The target is a nucleotidyltransferase domain-containing protein from Synechococcus.

Target sequence: MSQDIAYKKSNKITPWAVTEAKIAQVLERLLLDGSSAKIIIFGSAVRGELQFANDLDLMVIEKNISNRYQEIIRLRKLLSDVLIPIDLVVTTEESFSERSLIPGTIEYQAALQGRVLYEAS

Starting minibinder: QLSKAEIFLLIFYSFLKESKKNKKKKKKLKKIKKKARKKMRKIFKKYAGKMTKEDFFTYFLLMDLIRAA

Structure prediction before any mutation:
């Protein structure tokens, strides 16, 4: 079945569609017991329509990260009941402050185009 | 019969073996990451409407881990 036909046949927003309600759920989950200093969404979810299988580009900035892979796993567990396609990037305040000034980095994109959902005082 | 989560795990295991063989070859490692993520996306798109919660979680976790590798 072609992509066009399958898409039209569903005629429905999929359960993993990115919506403002889902973005609010993401924020809620990350704040339950997360160590987030700042949370930014960026990419297509900020620029365009949130409907239909868009990825949510999500940057979680933390004060310290002892093991990056373990932190990715931990954050994914926090988000396990929010069923949207998330591209998760985890970084530190130090790395973000340095790399957000360098064109071509993901941090630069997040700083330039991003929508800040949360920032610790 | 394998679940979608198990299929994703097999692709990830193959990625780990191939990346270990090439850990000092930066250009080749980038291609290995791209290839593995592409295989996973193909399976995800094929079964998108039939994914369990576990399948969904496994897919996105492994995609993040490949990127971070």

All structures and binding changes described here are computed predictions, not experimental observations.

## Variant 1: Adding a hydroxyl

Tyr13→Lys + Lys50→Asn + Phe57→Tyr increases the binder's predicted affinity, and this variant becomes the template for further edits. Only position 57 has steady contacts: phenylalanine lies against target Arg76, Lys77 and Ser80, while tyrosine keeps Arg76 and Ser80. A hydroxyl may suit these polar neighbours, though the other edits could contribute.

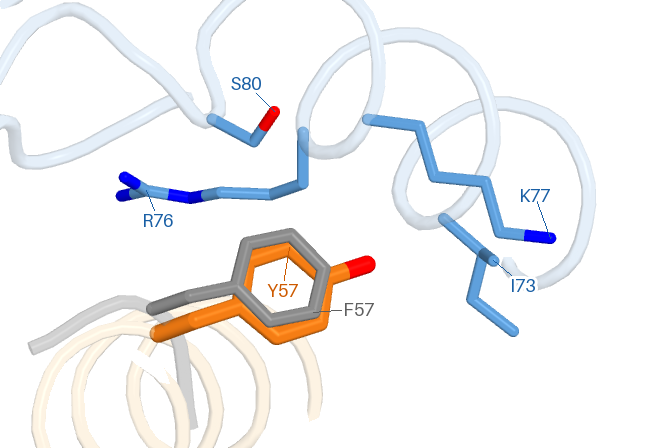
Phe57→Tyr, with the old side chain gray, the new one orange, and target Ile73, Arg76, Lys77 and Ser80 blue. In every panel, a dashed line is a polar contact in that particular model; some don't hold up in repeat predictions, and the text doesn't count them.

## Variant 2: A more polar third helix

For Phe56→Gln + Leu61→His + Leu65→Lys + Arg67→Glu, the predicted effect is strongly negative. In the template, Phe56 covers target Trp16, Leu83 and Ile84, Leu61 meets Ile73 and Arg76, and Leu65 meets Tyr69 and Ile72. The variant cannot be placed reliably, plausibly because these three side chains turn polar while binder Arg67 gives up its salt bridge to target Asp87.

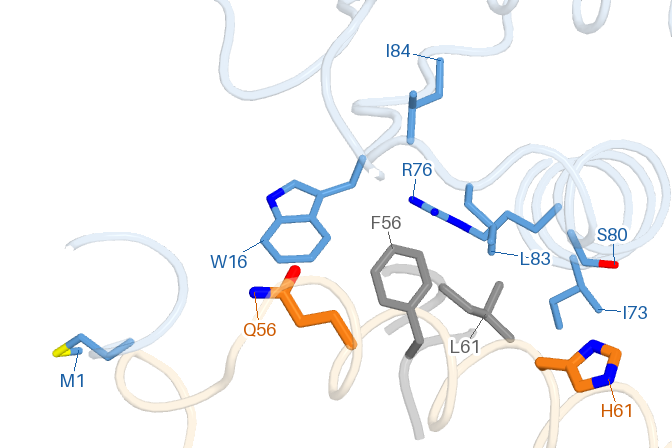
Phe56→Gln and Leu61→His with target Trp16, Ile73, Arg76, Leu83 and Ile84.

## Variant 3: Two charged positions

Asp64→Glu + Arg67→Ser is far inferior by the score. Binder Asp64 normally forms a salt bridge with target Arg76 and a hydrogen bond to the backbone of target Leu88. Glutamate may be too long for that arrangement, and serine cannot replace the charge pairing with target Asp87. The resulting binding mode is uncertain.

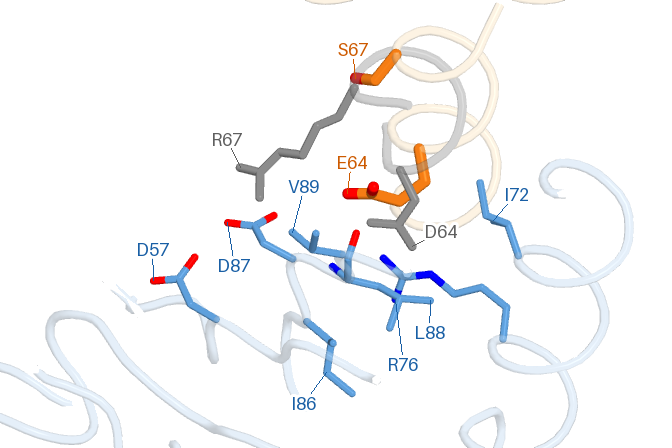
Asp64→Glu and Arg67→Ser beside target Asp57, Arg76, Asp87 and Leu88.

## Variant 4: Aromatic swaps

With Phe12→Tyr + Leu61→Phe, predicted affinity decreases sharply. Binder Phe12 has no stable target contact, so suspicion falls on position 61, where a ring may not fit leucine's place against target Ile73 and Arg76. There is no dependable structure to check this against.

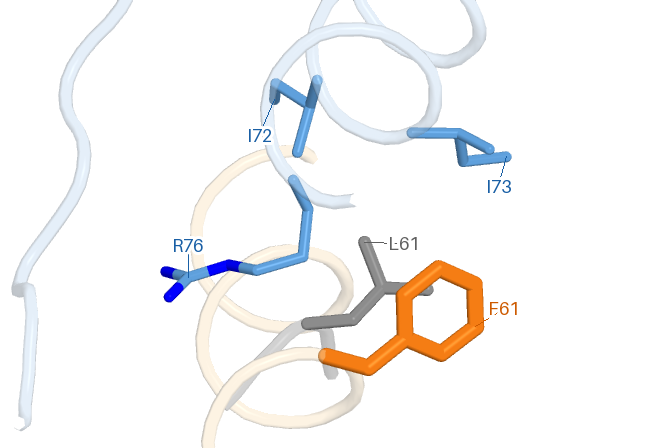
Leu61→Phe near target Ile72, Ile73 and Arg76.

## Variant 5: Replacing two rings

Arg41→Gln + Phe56→Asn + Phe60→Ile + Leu61→Met has a large negative predicted effect. The edits remove the ring on target Trp16, Leu83 and Ile84, and another on target Pro85. Reduced hydrophobic coverage could explain why no clear binding position emerges.

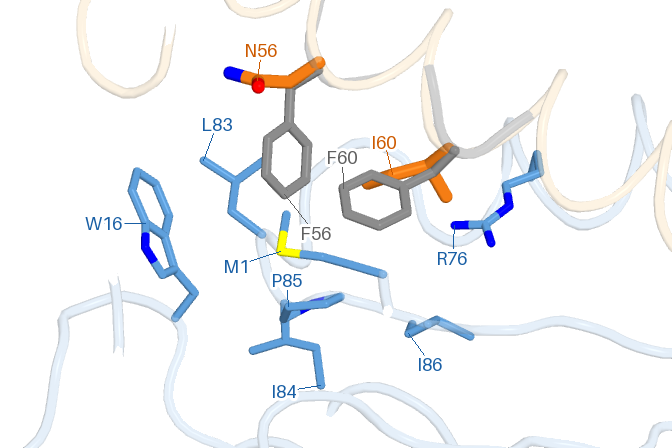
Phe60→Ile and Phe56→Asn, laid onto the template's pose, with target Trp16, Leu83, Ile84 and Pro85.

## Variant 6: Larger side chains

By the score, Leu61→Tyr + Ala68→Leu is inferior to the template. Both edits add bulk where the binder already touches the target, Leu61 at Ile73 and Arg76, and Ala68 at Tyr69. Crowding is a reasonable guess, although the new contacts are unresolved.

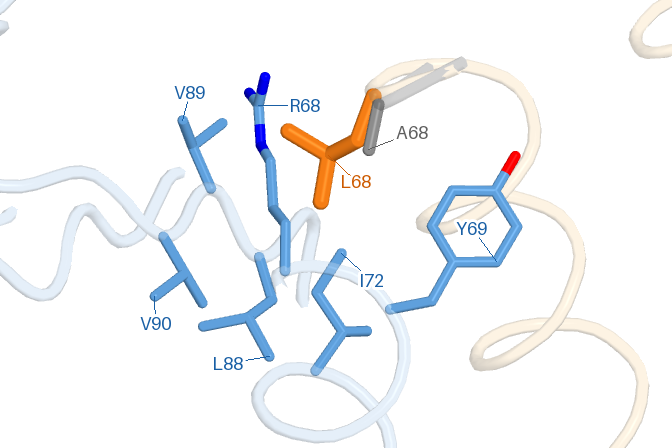
Ala68→Leu, laid onto the template's pose, near target Arg68, Tyr69 and Ile72.

## Variant 7: Moving charges

Phe12→Lys + Leu61→Arg + Asp64→Ile + Ala68→Glu greatly decreases predicted affinity. Target Arg76 loses its acidic partner at binder position 64 and would face another arginine at 61. Trading attraction for repulsion may be why the variant finds no convincing fit.

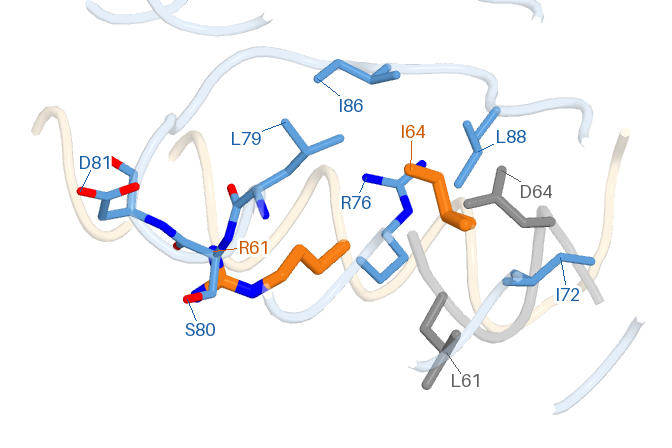
Asp64→Ile and Leu61→Arg, laid onto the template's pose, with target Ile72, Arg76 and Leu88.

## Variant 8: A proline

The predicted effect of Phe56→His + Asp64→Pro + Leu65→Met is heavily negative, and the binder's placement is unclear. Proline cannot form the salt bridge to target Arg76 and, lacking a backbone NH, may distort the third helix. Histidine also offers the patch around target Leu83 a more polar ring.

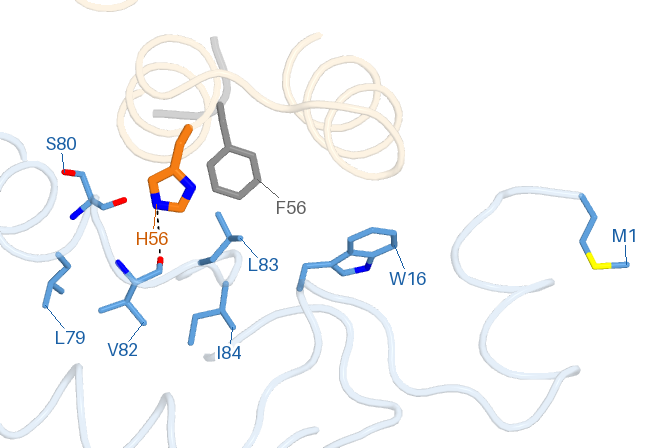
Phe56→His beside target Trp16, Leu83 and Ile84.

## Variant 9: Two loop positions

Lys25→Asn + Gly49→Phe is superior by the score and becomes the template. Where glycine made no lasting contact, binder Phe49 rests on target Thr14 and Pro15, and nearby binder Met51 now reaches target Trp16. Position 25 stays out of the interface, so the added loop contacts are the likelier cause.

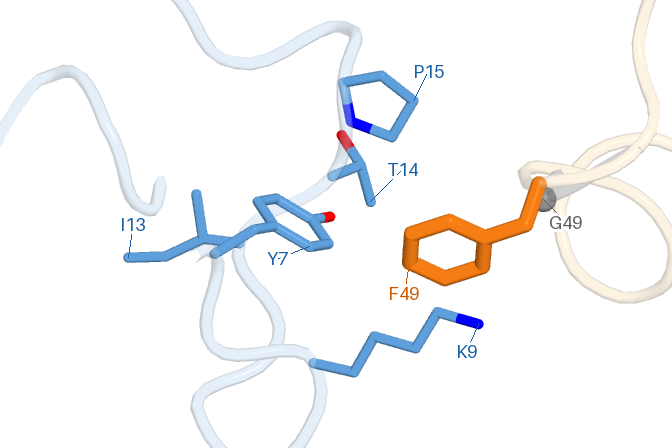
Gly49→Phe, with the old binder laid onto the new pose, near target Ile13, Thr14 and Pro15.

## Variant 10: Second and third helices

Predicted affinity decreases steeply with Arg37→Phe + Phe56→Leu + Phe60→Ile + Asp64→Gln. Binder Arg37 only grazes target Asp87, but the other three are central contacts. Glutamine lacks the charge that pairs with target Arg76, and two rings give way to smaller side chains; together these may account for the poorly defined complex.

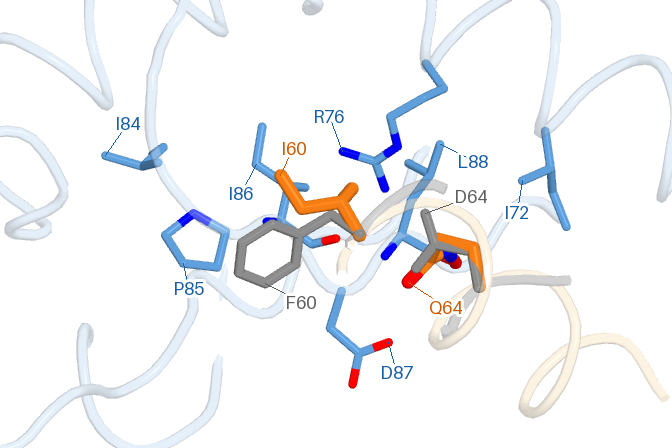
Asp64→Gln and Phe60→Ile with target Arg76, Pro85, Asp87 and Leu88.

## Variant 11: Replacing two hydroxyls

Ser14→Lys + Thr58→Val has a negative predicted effect. Neither position touches the target consistently, before or after, so the contacts do not explain the result.

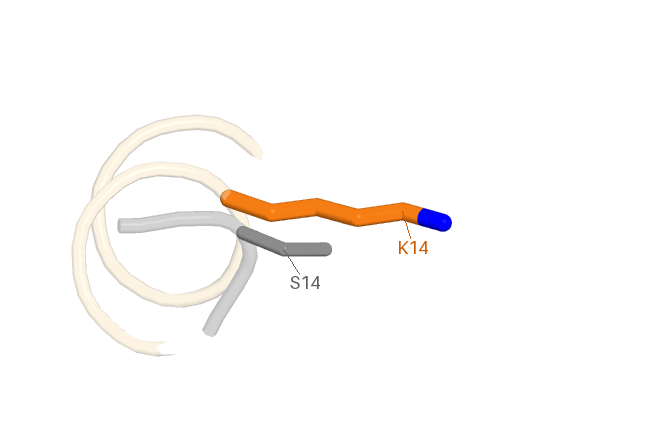
Ser14→Lys, with no target residue close enough to draw.

## Variant 12: Three rings and a lysine

Arg37→Lys + Phe49→Tyr + Phe56→Tyr + Asp64→Phe is markedly inferior by the score, with no trustworthy binding geometry. Three edits are fairly conservative. The main suspect is binder Phe64, which adds bulk and can make neither the salt bridge to target Arg76 nor the hydrogen bond to target Leu88.

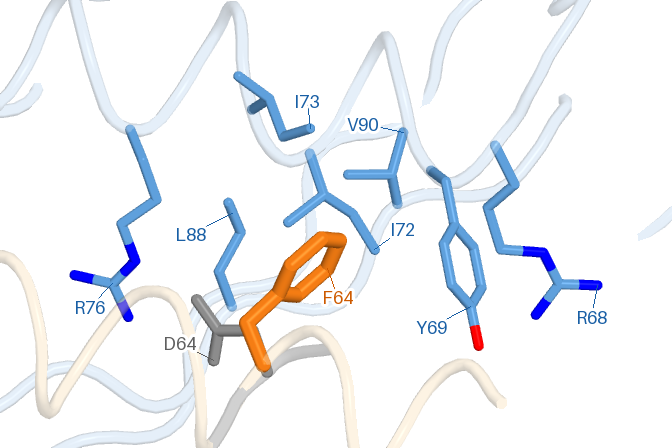
Asp64→Phe, laid onto the template's pose, among target Ile72, Arg76 and Leu88.

## Variant 13: Resizing hydrophobic residues

Phe56→Trp + Phe60→Leu + Leu61→Gly brings a large decrease in predicted affinity. Glycine removes the side chain lying on target Ile73 and Arg76 and tends to loosen helices, while the other edits reshape the surface facing target Trp16 and Pro85. The complex is too uncertain to apportion blame.

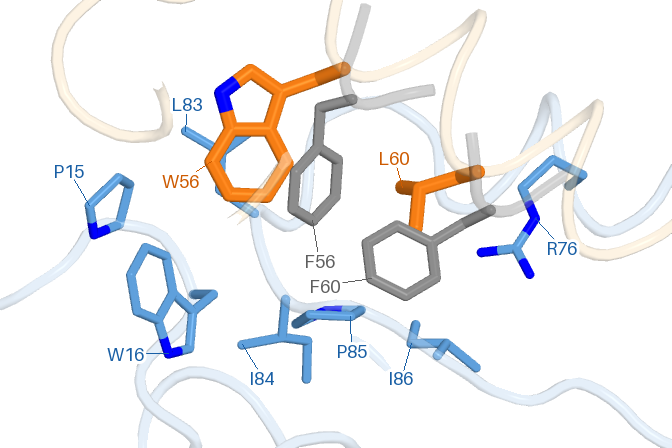
Phe56→Trp and Phe60→Leu with target Trp16, Arg76, Leu83 and Pro85.

## Variant 14: Adding a ring, removing a ring

For Gln1→Ser + Lys46→Glu + Met51→Phe + Phe60→Leu, the predicted effect is strongly positive, and all four edits enter the template. Binder position 60 shifts from target Pro85 to Arg76 and Leu83. Binder Phe44 and Phe56 take over Pro85, Tyr57 gains target Leu83, and Phe51 keeps the contact with target Trp16.

Positions 1 and 46 have no steady contacts, so this repacking probably drives the gain, though no edit is isolated. Leu60 also appeared in variant 13, which suggests that the edits accompanying it there caused that loss.

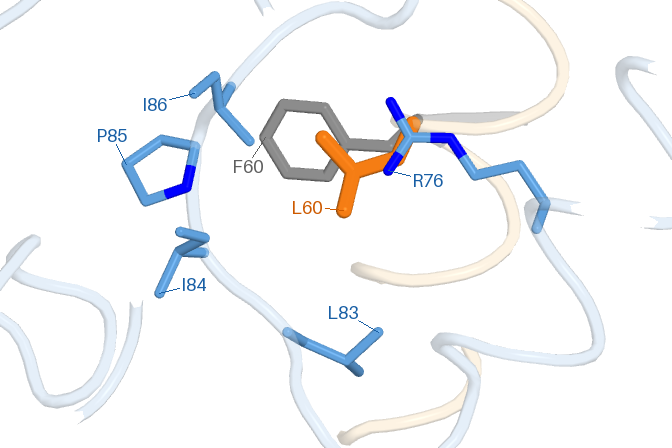
Phe60→Leu beside target Arg76, Leu83 and Pro85.

## Variant 15: Three phenylalanines

Phe49→Asp + Phe51→Met + Phe56→Leu leaves predicted affinity essentially unchanged, and the template stays. Binder position 49 loses target Lys12 and only brushes Thr14 and Pro15, while Met51 hardly reaches target Trp16. Binder Leu56 keeps Trp16 and Leu83 but loses Ile84 and Pro85. The thinner contacts do not explain the tie, but these rings appear dispensable in this setting.

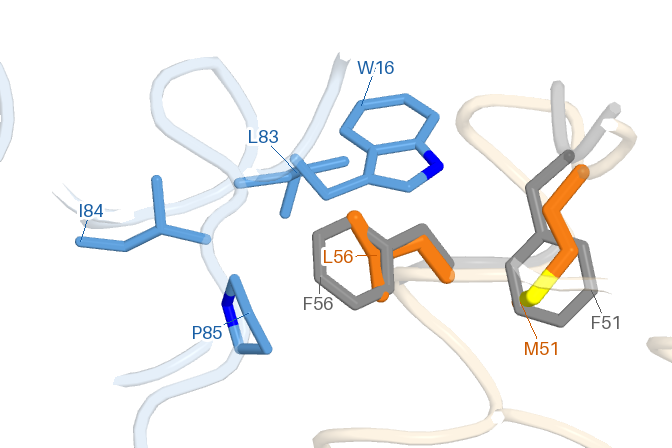
Phe56→Leu and Phe51→Met with target Trp16, Leu83, Ile84 and Pro85.

## Variant 16: Loop and helix end

Phe51→Tyr + Ala68→Leu is far inferior by the score. Binder Leu68 touches target Arg68, Tyr69 and Ile72 but loses alanine's backbone hydrogen bond to Arg68, and Tyr51 scarcely meets target Trp16. Although binder Leu60 gains target Pro85, Phe44 loses it, and binder Lys53 and Tyr57 leave target Leu83. Bulk at 68 may shift the helix, consistent with variant 6, but neither variant tests that edit alone.

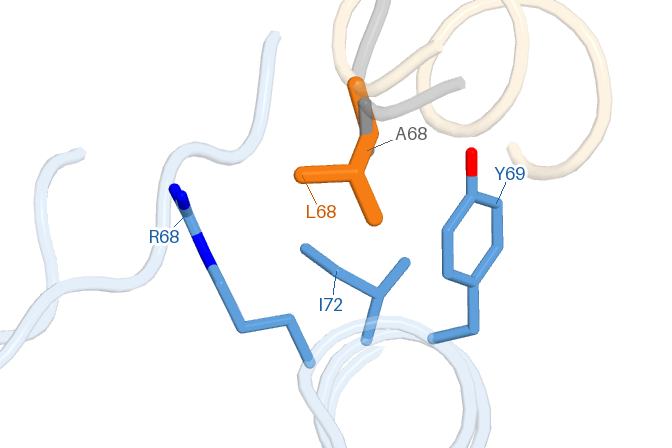
Ala68→Leu against target Arg68, Tyr69 and Ile72.

## What this target wants

The best design is variant 14, which also carries the edits of variants 1 and 9. It is far superior to the start by the score, and its interface is predicted with confidence.

Final sequence: SLSKAEIFLLIFKSFLKESKKNKKNKKKLKKIKKKARKKMRKIFKEYAFNFTKEDFYTYLLLMDLIRAA

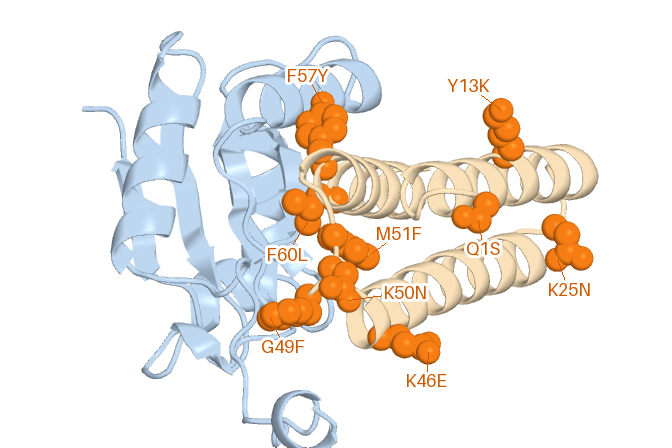
The final complex, with the target pale blue, the binder pale orange and side chains that differ from the start as orange spheres.

The predictions favor an interface carried by the binder's third helix. Hydrophobic residues at 56 and 60 cover the region around target Leu83, Tyr57 lies on target Arg76, Ser80 and Leu83, and leucines at 61 and 65 meet target Tyr69, Ile72 and Ile73. Binder Asp64 pairs with target Arg76 and the Leu88 backbone, while binder Arg67 bridges to target Asp57 and Asp87. At the edge, binder Phe49 and Phe51 add contacts around target Pro15 and Trp16, though rings there seem optional.

They also favor keeping binder Leu61, Asp64, Leu65, Arg67 and the small Ala68. Every variant that changes one of these fares worse, although always alongside other edits. On that evidence, avoid removing the salt bridges, making the hydrophobic face polar, adding bulk at 61 or 68, or putting proline or glycine into the third helix.